The target is a VanZ family protein from an Omnitrophica bacterium.

Target sequence: MPDKSGYIRFLKFWLPVYLYAGLIFIYSAQSSVAFVPEILYGDKLLHFVEYAILGYLIARAAKNSSSLQLRAHFRIFAVSLASLYGLSDEFHQYFVPGREVEILDALADAAGAVFGQMFLRA

Starting nanobody, numbered sequentially along the chain: QVQLQESGGGLVQAGGSLRLSCKASGITLSEYTNTWYRQAPGKERELVALISTLGDSDTVDSVKGRFTISRDNVQNTVYLEMNNLKPEDTAVYYCNAKNLATGEEYWGQGTQVTVSS

Folding the sequences together gives this model.
Amino acid sequence: MPDKSGYIRFLKFWLPVYLYAGLIFIYSAQSSVAFVPEILYGDKLLHFVEYAILGYLIARAAKNSSSLQLRAHFRIFAVSLASLYGLSDEFHQYFVPGREVEILDALADAAGAVFGQMFLRA
Amino acid sequence: QVQLQESGGGLVQAGGSLRLSCKASGITLSEYTNTWYRQAPGKERELVALISTLGDSDTVDSVKGRFTISRDNVQNTVYLEMNNLKPEDTAVYYCNAKNLATGEEYWGQGTQVTVSS
């Protein structure tokens, strides 16, 4: 029988990461942000919050990994992966009509990820 | 009820050795990933070594070659053999048992290890 422990870990920890990253991508691929009905000033706050959530989810998944390296370095892994995802998302926006590539969005993404992973205990 | 009881801590001079033990009751340790953590004063708790349900073990780079984790399934005990101890190894050492599939997790109370220079 195949070992189901890896499957359960994926569903509990990594699937939320992939689903949330997909939601970020779908939102980023739209030419308009009309689906954000109530927001404080600045798209930078939105980037910060989005990537705080993503950074938290990645950190949670890494902390619960079977890999010693991921568990030992879960904070750095989470910030690095979330930040790279944010950079790739900025690159993708080059191909979306009506969207602009902004370096400050990438900085907000990284800052969000740092903040989000802080909610996990070591 | 589940209990993890650490023992074997104490004061030792730099270069010395200690063997920590973690005896479990209420669970079978071989069904969990067993991990030793440590927390030095003013620092975040950090992973030191683990042994999987399959018996595969690993240690973090800072203690590689000096610390060895092992498990005795008959005694239901996990060990941390610490050799060539350094003052930076001073910390409270915690035993952890975690089912990585379900997240079920147990902690011991910790045992103090102090390495004097």

All structures and binding effects described here come from computational prediction, and none has been measured.

## Mutant 1: L100H and A101I

With L100H and A101I, both in the nanobody's CDR3 loop, the modelled interface improves. L100 rests against the target's S66, whereas H100 lies against the target's R9 and N64 and hydrogen-bonds to N64. Histidine offers both a flat ring and polar nitrogens, which may suit these polar neighbours.

The larger I101 keeps alanine's contacts with the target's S5 and I8 and adds a backbone hydrogen bond to the target's K12. Elsewhere, the binder's L50 gains contact with the target's R71. Either change could supply the benefit, and both enter the parent sequence, the best design so far.

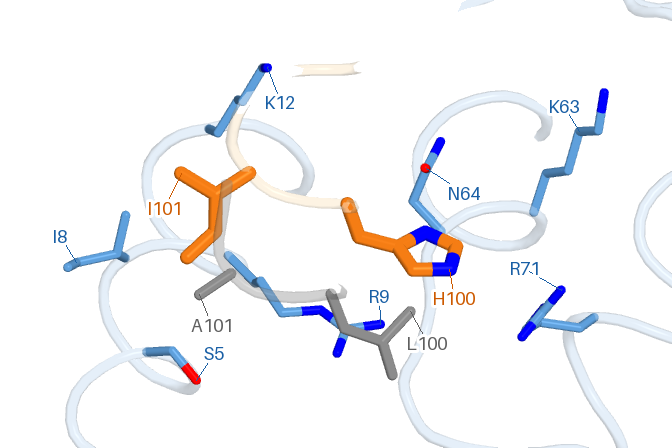
L100H and A101I near the target's S5, I8, R9, K12 and N64, with old side chains in gray, new ones in orange and target residues in blue. Dashes in these pictures mark polar contacts in a single prediction; only those that persist from model to model count as bonds in the text.

## Mutant 2: N99D and G103E

The CDR3 changes N99D and G103E come out far ahead in the prediction. Position 99 has no lasting contact with the target as either asparagine or aspartate. G103 only grazes the target's K12, but E103 forms a salt bridge with it and lies against both K12 and the neighbouring F13.

Glutamate can bring a negative charge to the lysine while its methylene groups touch nonpolar surface. That is the likelier source of the gain, although D99 could contribute indirectly. Both changes are carried forward.

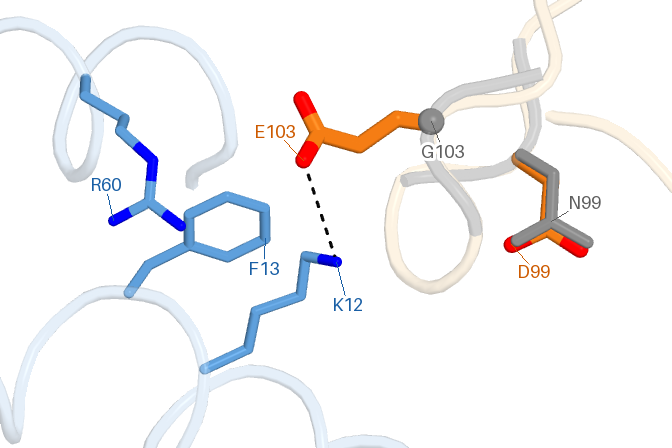
G103E and N99D, shown with the target's K12, F13 and R60.

## Mutant 3: L54K and D58T

Changing CDR2 with L54K and D58T is predicted to be severely damaging. In the parent, L54 brushes the target's P2 and D58 sits against the target's L68. The mutant cannot be placed reliably on the target, so there are no new contacts to compare. Together the changes make CDR2 more positive, which might be unwelcome on a target face rich in lysine and arginine. The parent sequence is kept.

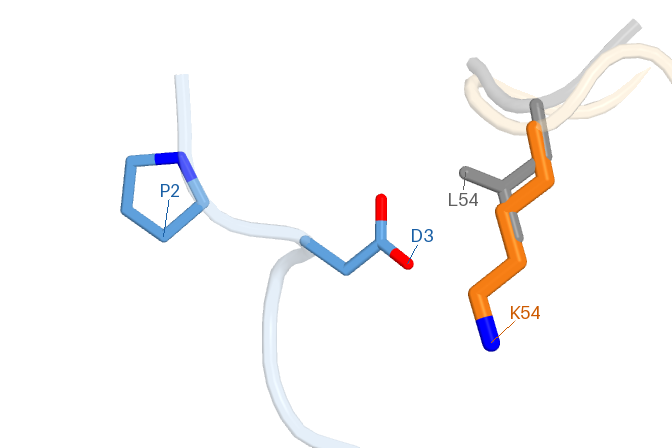
L54K beside the target's P2 and D3.

## Mutant 4: H100N and I101M

H100N with I101M comes out far behind in the prediction. The parent's H100 engages the target's R9 and N64, while I101 touches S5, I8 and R9 and bonds through its backbone to K12. No dependable binding arrangement emerges for the mutant.

Asparagine can hydrogen-bond but lacks a ring, and methionine is hydrophobic but more flexible than isoleucine. Shape may therefore matter here as well as polarity. Neither change is retained.

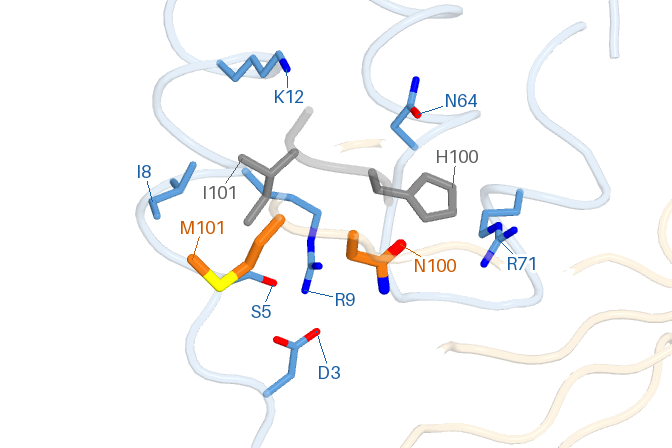
I101M and H100N among the target's S5, I8, R9, K12 and N64.

## Mutant 5: E31T and E103G

The modelled interface deteriorates with E31T in CDR1 and E103G in CDR3. Neither residue at position 31 holds a contact with the target. Returning position 103 to glycine removes the salt bridge to the target's K12 and the contact with F13. This supports a role for E103 in mutant 2, though E31T prevents a clean test. The parent sequence stands.

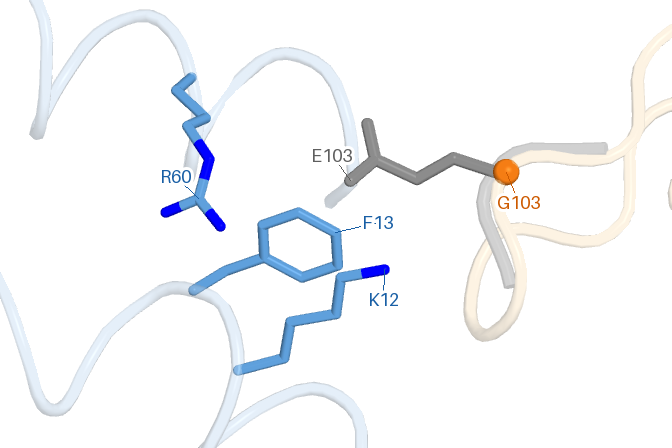
E103G near the target's K12, F13 and R60.

## Mutant 6: L50E and I101E

Introducing glutamates through L50E in CDR2 and I101E in CDR3 is predicted to be highly damaging. E50 keeps leucine's contact with the target's L68 and forms a salt bridge with R71, but the nanobody shifts position. The binder's T35 and Y37 lose their hydrogen bonds to R71, and H100 leaves the target's R9.

Of isoleucine's partners on the target, E101 retains only S5, giving up I8, R9 and the backbone bond to K12. A charge probably fits poorly against the nonpolar I8, and a new salt bridge need not pay for the interactions lost around it. Both changes are dropped.

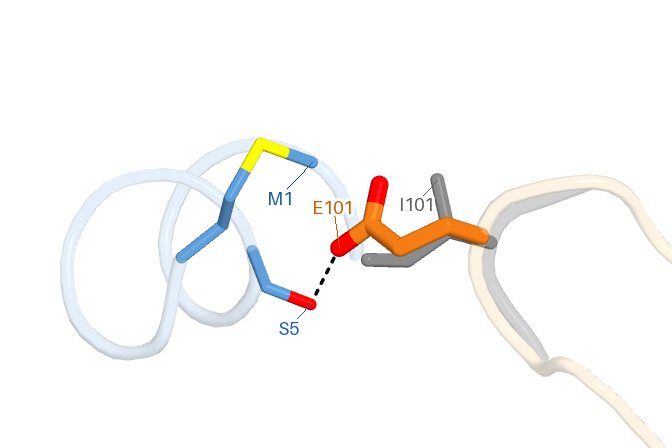
I101E with the target's M1 and S5, with the old binder laid onto the new pose.

## Mutant 7: T33S and T35H

With T33S and T35H in CDR1, the modelled interface deteriorates sharply. Position 33 skims the target's R71 before and after, and H35 hydrogen-bonds to R71 just as threonine does. The losses appear nearby, where the binder's Y37 gives up its hydrogen bond to R71, and L47 and L50 lose touch with it too. The bulkier histidine may displace the arginine from this cluster of partners. The parent sequence is unchanged.

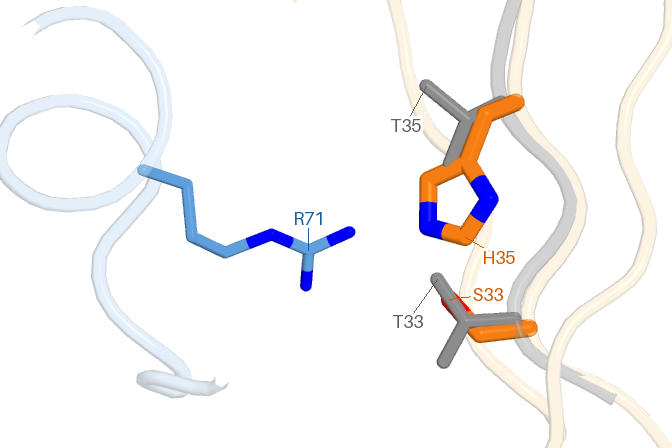
T35H and T33S around the target's R71.

## Mutant 8: D58N and K98N

D58N in CDR2 and K98N in CDR3 put the design well behind in the prediction, by a large margin. N58 still meets the target's L68, but N98 loses lysine's hydrogen bond to the target's N64, perhaps because it is too short.

In the binder's framework, Y37 loses its bond to the target's R71 and V60 separates from L68. An added salt bridge between E103 and the target's R60 evidently does not compensate. Neither change is carried forward.

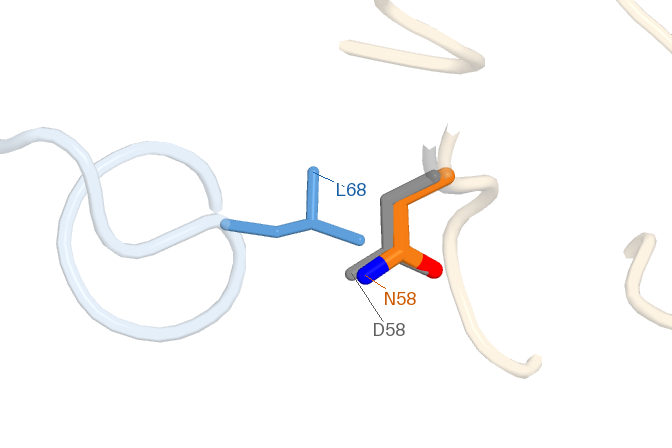
D58N next to the target's L68.

## Mutant 9: D58E and E103A

The pair D58E and E103A is predicted to be very damaging. E58 preserves both the charge of aspartate and its contact with the target's L68. A103, however, scarcely reaches the target's K12, and the salt bridge and F13 contact disappear. The binder's H100 also loses its hold on the target's R9 and N64.

One reading is that E103 helps seat the CDR3 loop, although the longer side chain at 58 may share the blame. The parent sequence stays.

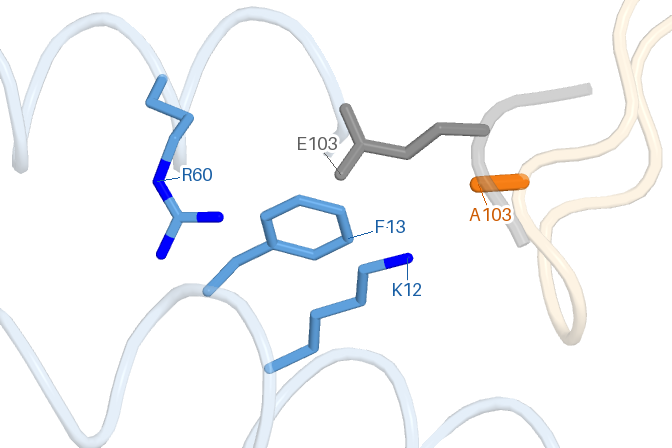
E103A with the target's K12, F13 and R60.

## Mutant 10: D58M and H100D

D58M together with H100D falls far behind in the prediction. The changes replace the aspartate beside the target's L68 and the histidine that engages R9 and N64. Methionine beside a leucine and aspartate beside an arginine both sound reasonable, yet the mutant has no trustworthy placement on the target. Losing the ring at 100 is a possible cause, but contacts cannot settle it. Both changes are discarded.

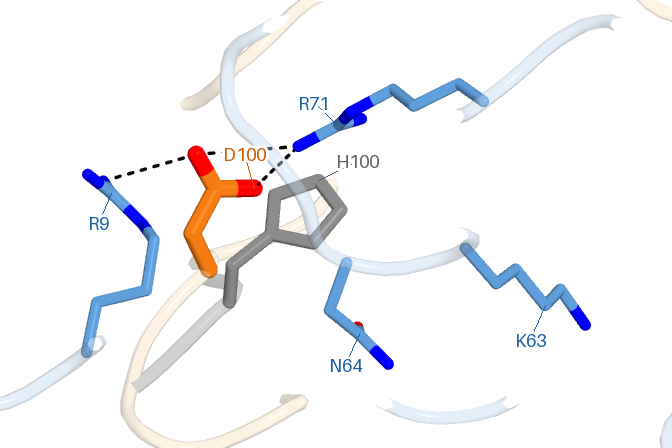
H100D near the target's R9, K63, N64 and R71.

## Mutant 11: H100L and E103G

When H100L and E103G restore the starting residues, the modelled interface deteriorates greatly. L100 returns to the target's S66, abandoning R9 and N64, and G103 is left with only a glancing contact with K12. The binder's T35 and L50 also disengage from the target's R71.

This loss is larger than in mutant 5, which also carries E103G, suggesting that H100 makes its own contribution. The parent keeps H100 and E103.

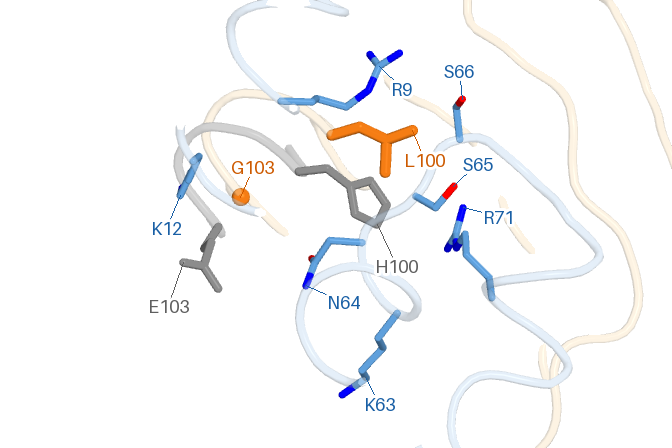
H100L and E103G with the target's R9, K12, N64, S66 and R71.

## Mutant 12: L50V and D56E

The CDR2 changes L50V and D56E are predicted to be advantageous. The smaller V50 trades leucine's contacts with the target's L68 and R71 for one with M1. D56 has no stable partner, whereas the longer E56 reaches the target's P2.

Both new contacts involve the target's N-terminal loop, so the gain may come from a closer fit between that loop and CDR2. The two contributions cannot be separated, and both changes join the parent sequence.

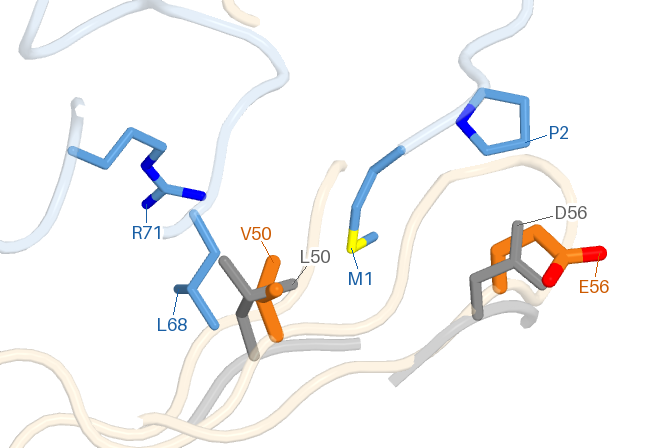
L50V and D56E alongside the target's M1, P2, L68 and R71.

## Mutant 13: E56V and H100F

E56V with H100F is predicted to be tolerated, leaving the design about level with the parent. V56 keeps the contact with the target's P2 and adds M1, so a charge seems dispensable here. F100 cannot make histidine's hydrogen bond, but its ring lies against the target's R9, N64 and R71. The binder's E103 loses contact with the target's F13.

A modest aromatic ring may be the main requirement at 100, although the two changes could be offsetting each other. With no clear gain, the parent sequence is kept.

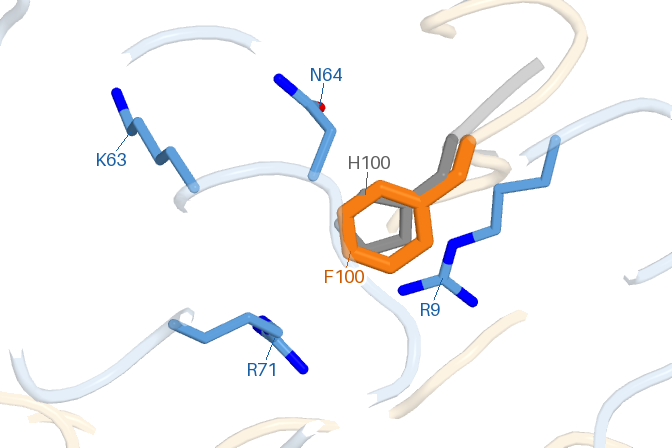
H100F among the target's R9, K63, N64 and R71.

## Mutant 14: L54Y and H100W

With L54Y and H100W, the design comes out far behind in the prediction. The parent's L54 now contacts the target's P2 and D3, but Y54 keeps only D3, and the adjacent T53 loses its hydrogen bond to that aspartate.

W100 replaces histidine's hydrogen bond with the same contacts that phenylalanine makes, yet the neighbouring I101 loses the target's R9 and its backbone bond to K12. These larger rings may each push a neighbour out of place. Neither is retained.

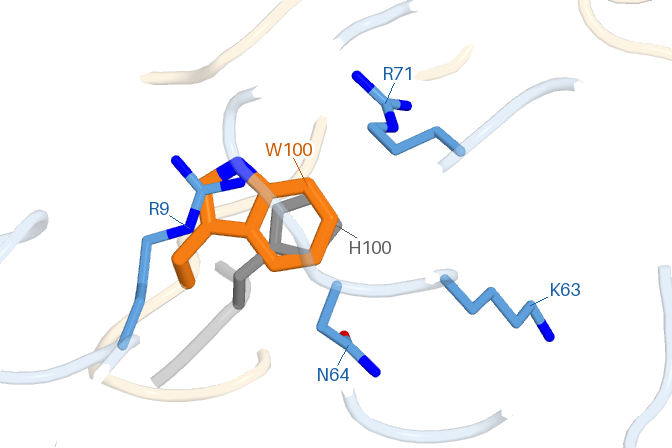
H100W with the target's R9, K63, N64 and R71.

## Mutant 15: T53I and L54F

T53I and L54F in CDR2 are predicted to be damaging. T53 hydrogen-bonds to the target's D3 and to the backbone of K4, whereas isoleucine has no hydroxyl and finds no lasting contact. F54 loses leucine's contact with the target's P2 and only grazes D3. The lost hydrogen bonds are a plausible cause, and, as in mutant 14, a ring at 54 seems to fit this loop poorly. The parent sequence remains.

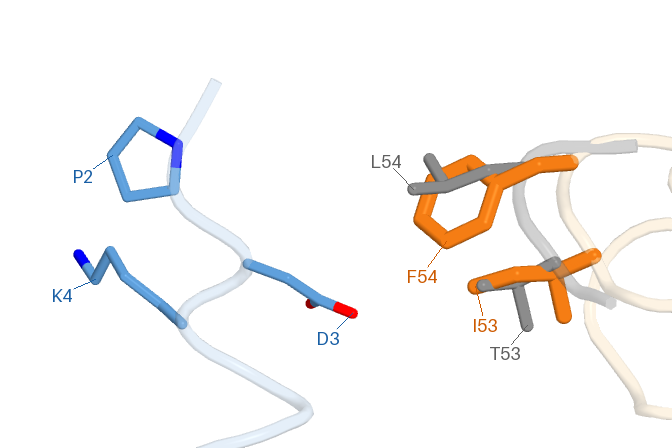
L54F and T53I beside the target's P2, D3 and K4.

## Mutant 16: I51M and L54Q

I51M and L54Q, also in CDR2, come out about even with the parent in the prediction. I51 has only a marginal contact with the target's M1, and M51 has no steady one. Q54 exchanges leucine's contacts with the target's P2 and D3 for a hydrogen bond to D3, while the binder's T53 loses its own bond to that residue. One hydrogen bond apparently substitutes for another, and the parent sequence is kept.

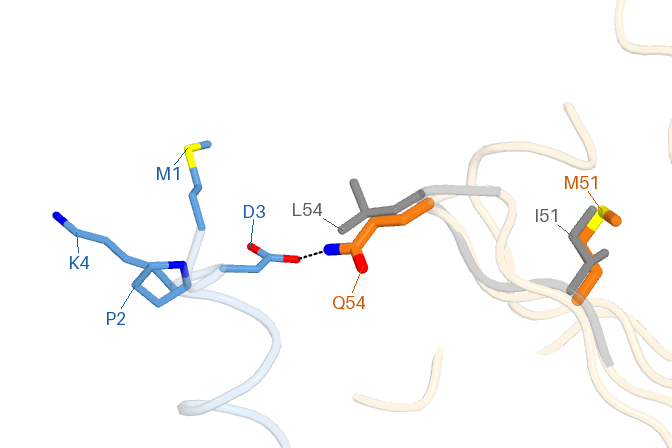
L54Q and I51M near the target's M1, P2, D3 and K4.

## The resulting design

The best design overall is mutant 12, which carries L50V, D56E, N99D, L100H, A101I and G103E. It comes out far ahead of the starting nanobody in the prediction, and its interface is modelled with confidence.

Final sequence: QVQLQESGGGLVQAGGSLRLSCKASGITLSEYTNTWYRQAPGKERELVAVISTLGESDTVDSVKGRFTISRDNVQNTVYLEMNNLKPEDTAVYYCNAKDHITEEEYWGQGTQVTVSS

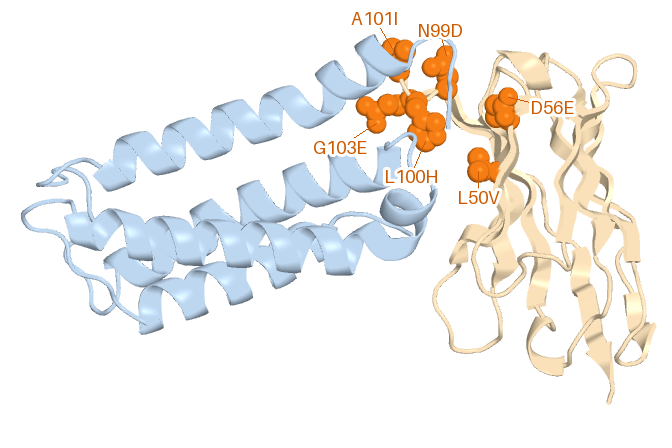
The whole final complex, with the target in pale blue, the binder in pale orange and side chains that differ from the start as orange spheres.

## What this target wants from a binder

Because every mutant pairs two changes, these preferences are inferences. In CDR3, the predictions favor glutamate at 103 against the target's K12 and F13, isoleucine at 101 against S5, I8 and R9, and lysine at 98 reaching N64. Position 100 appears to suit a modest ring, histidine or possibly phenylalanine, beside the target's R9 and N64.

Around the target's R71, they favor keeping the hydroxyls of the binder's T35 and Y37, with L47 alongside. The binder's L47, D58 and V60 cover the target's L68, and E44 pairs with the target's R75. Every mutant that replaces D58 fares much worse in the prediction, though its contacts do not explain why.

Along the target's N-terminal loop, the predictions favor valine at 50 against M1, hydrogen bonds from the binder's S52 and T53, leucine or glutamine at 54, and glutamate or valine at 56 against P2.

The predictions argue against trimming E103, removing the ring at 100 or enlarging it to tryptophan, placing glutamate at 50 and 101, crowding position 35, removing the hydroxyl at 53, and putting lysine or an aromatic ring at 54. Throughout, they favor new contacts that leave the neighbouring interactions largely intact.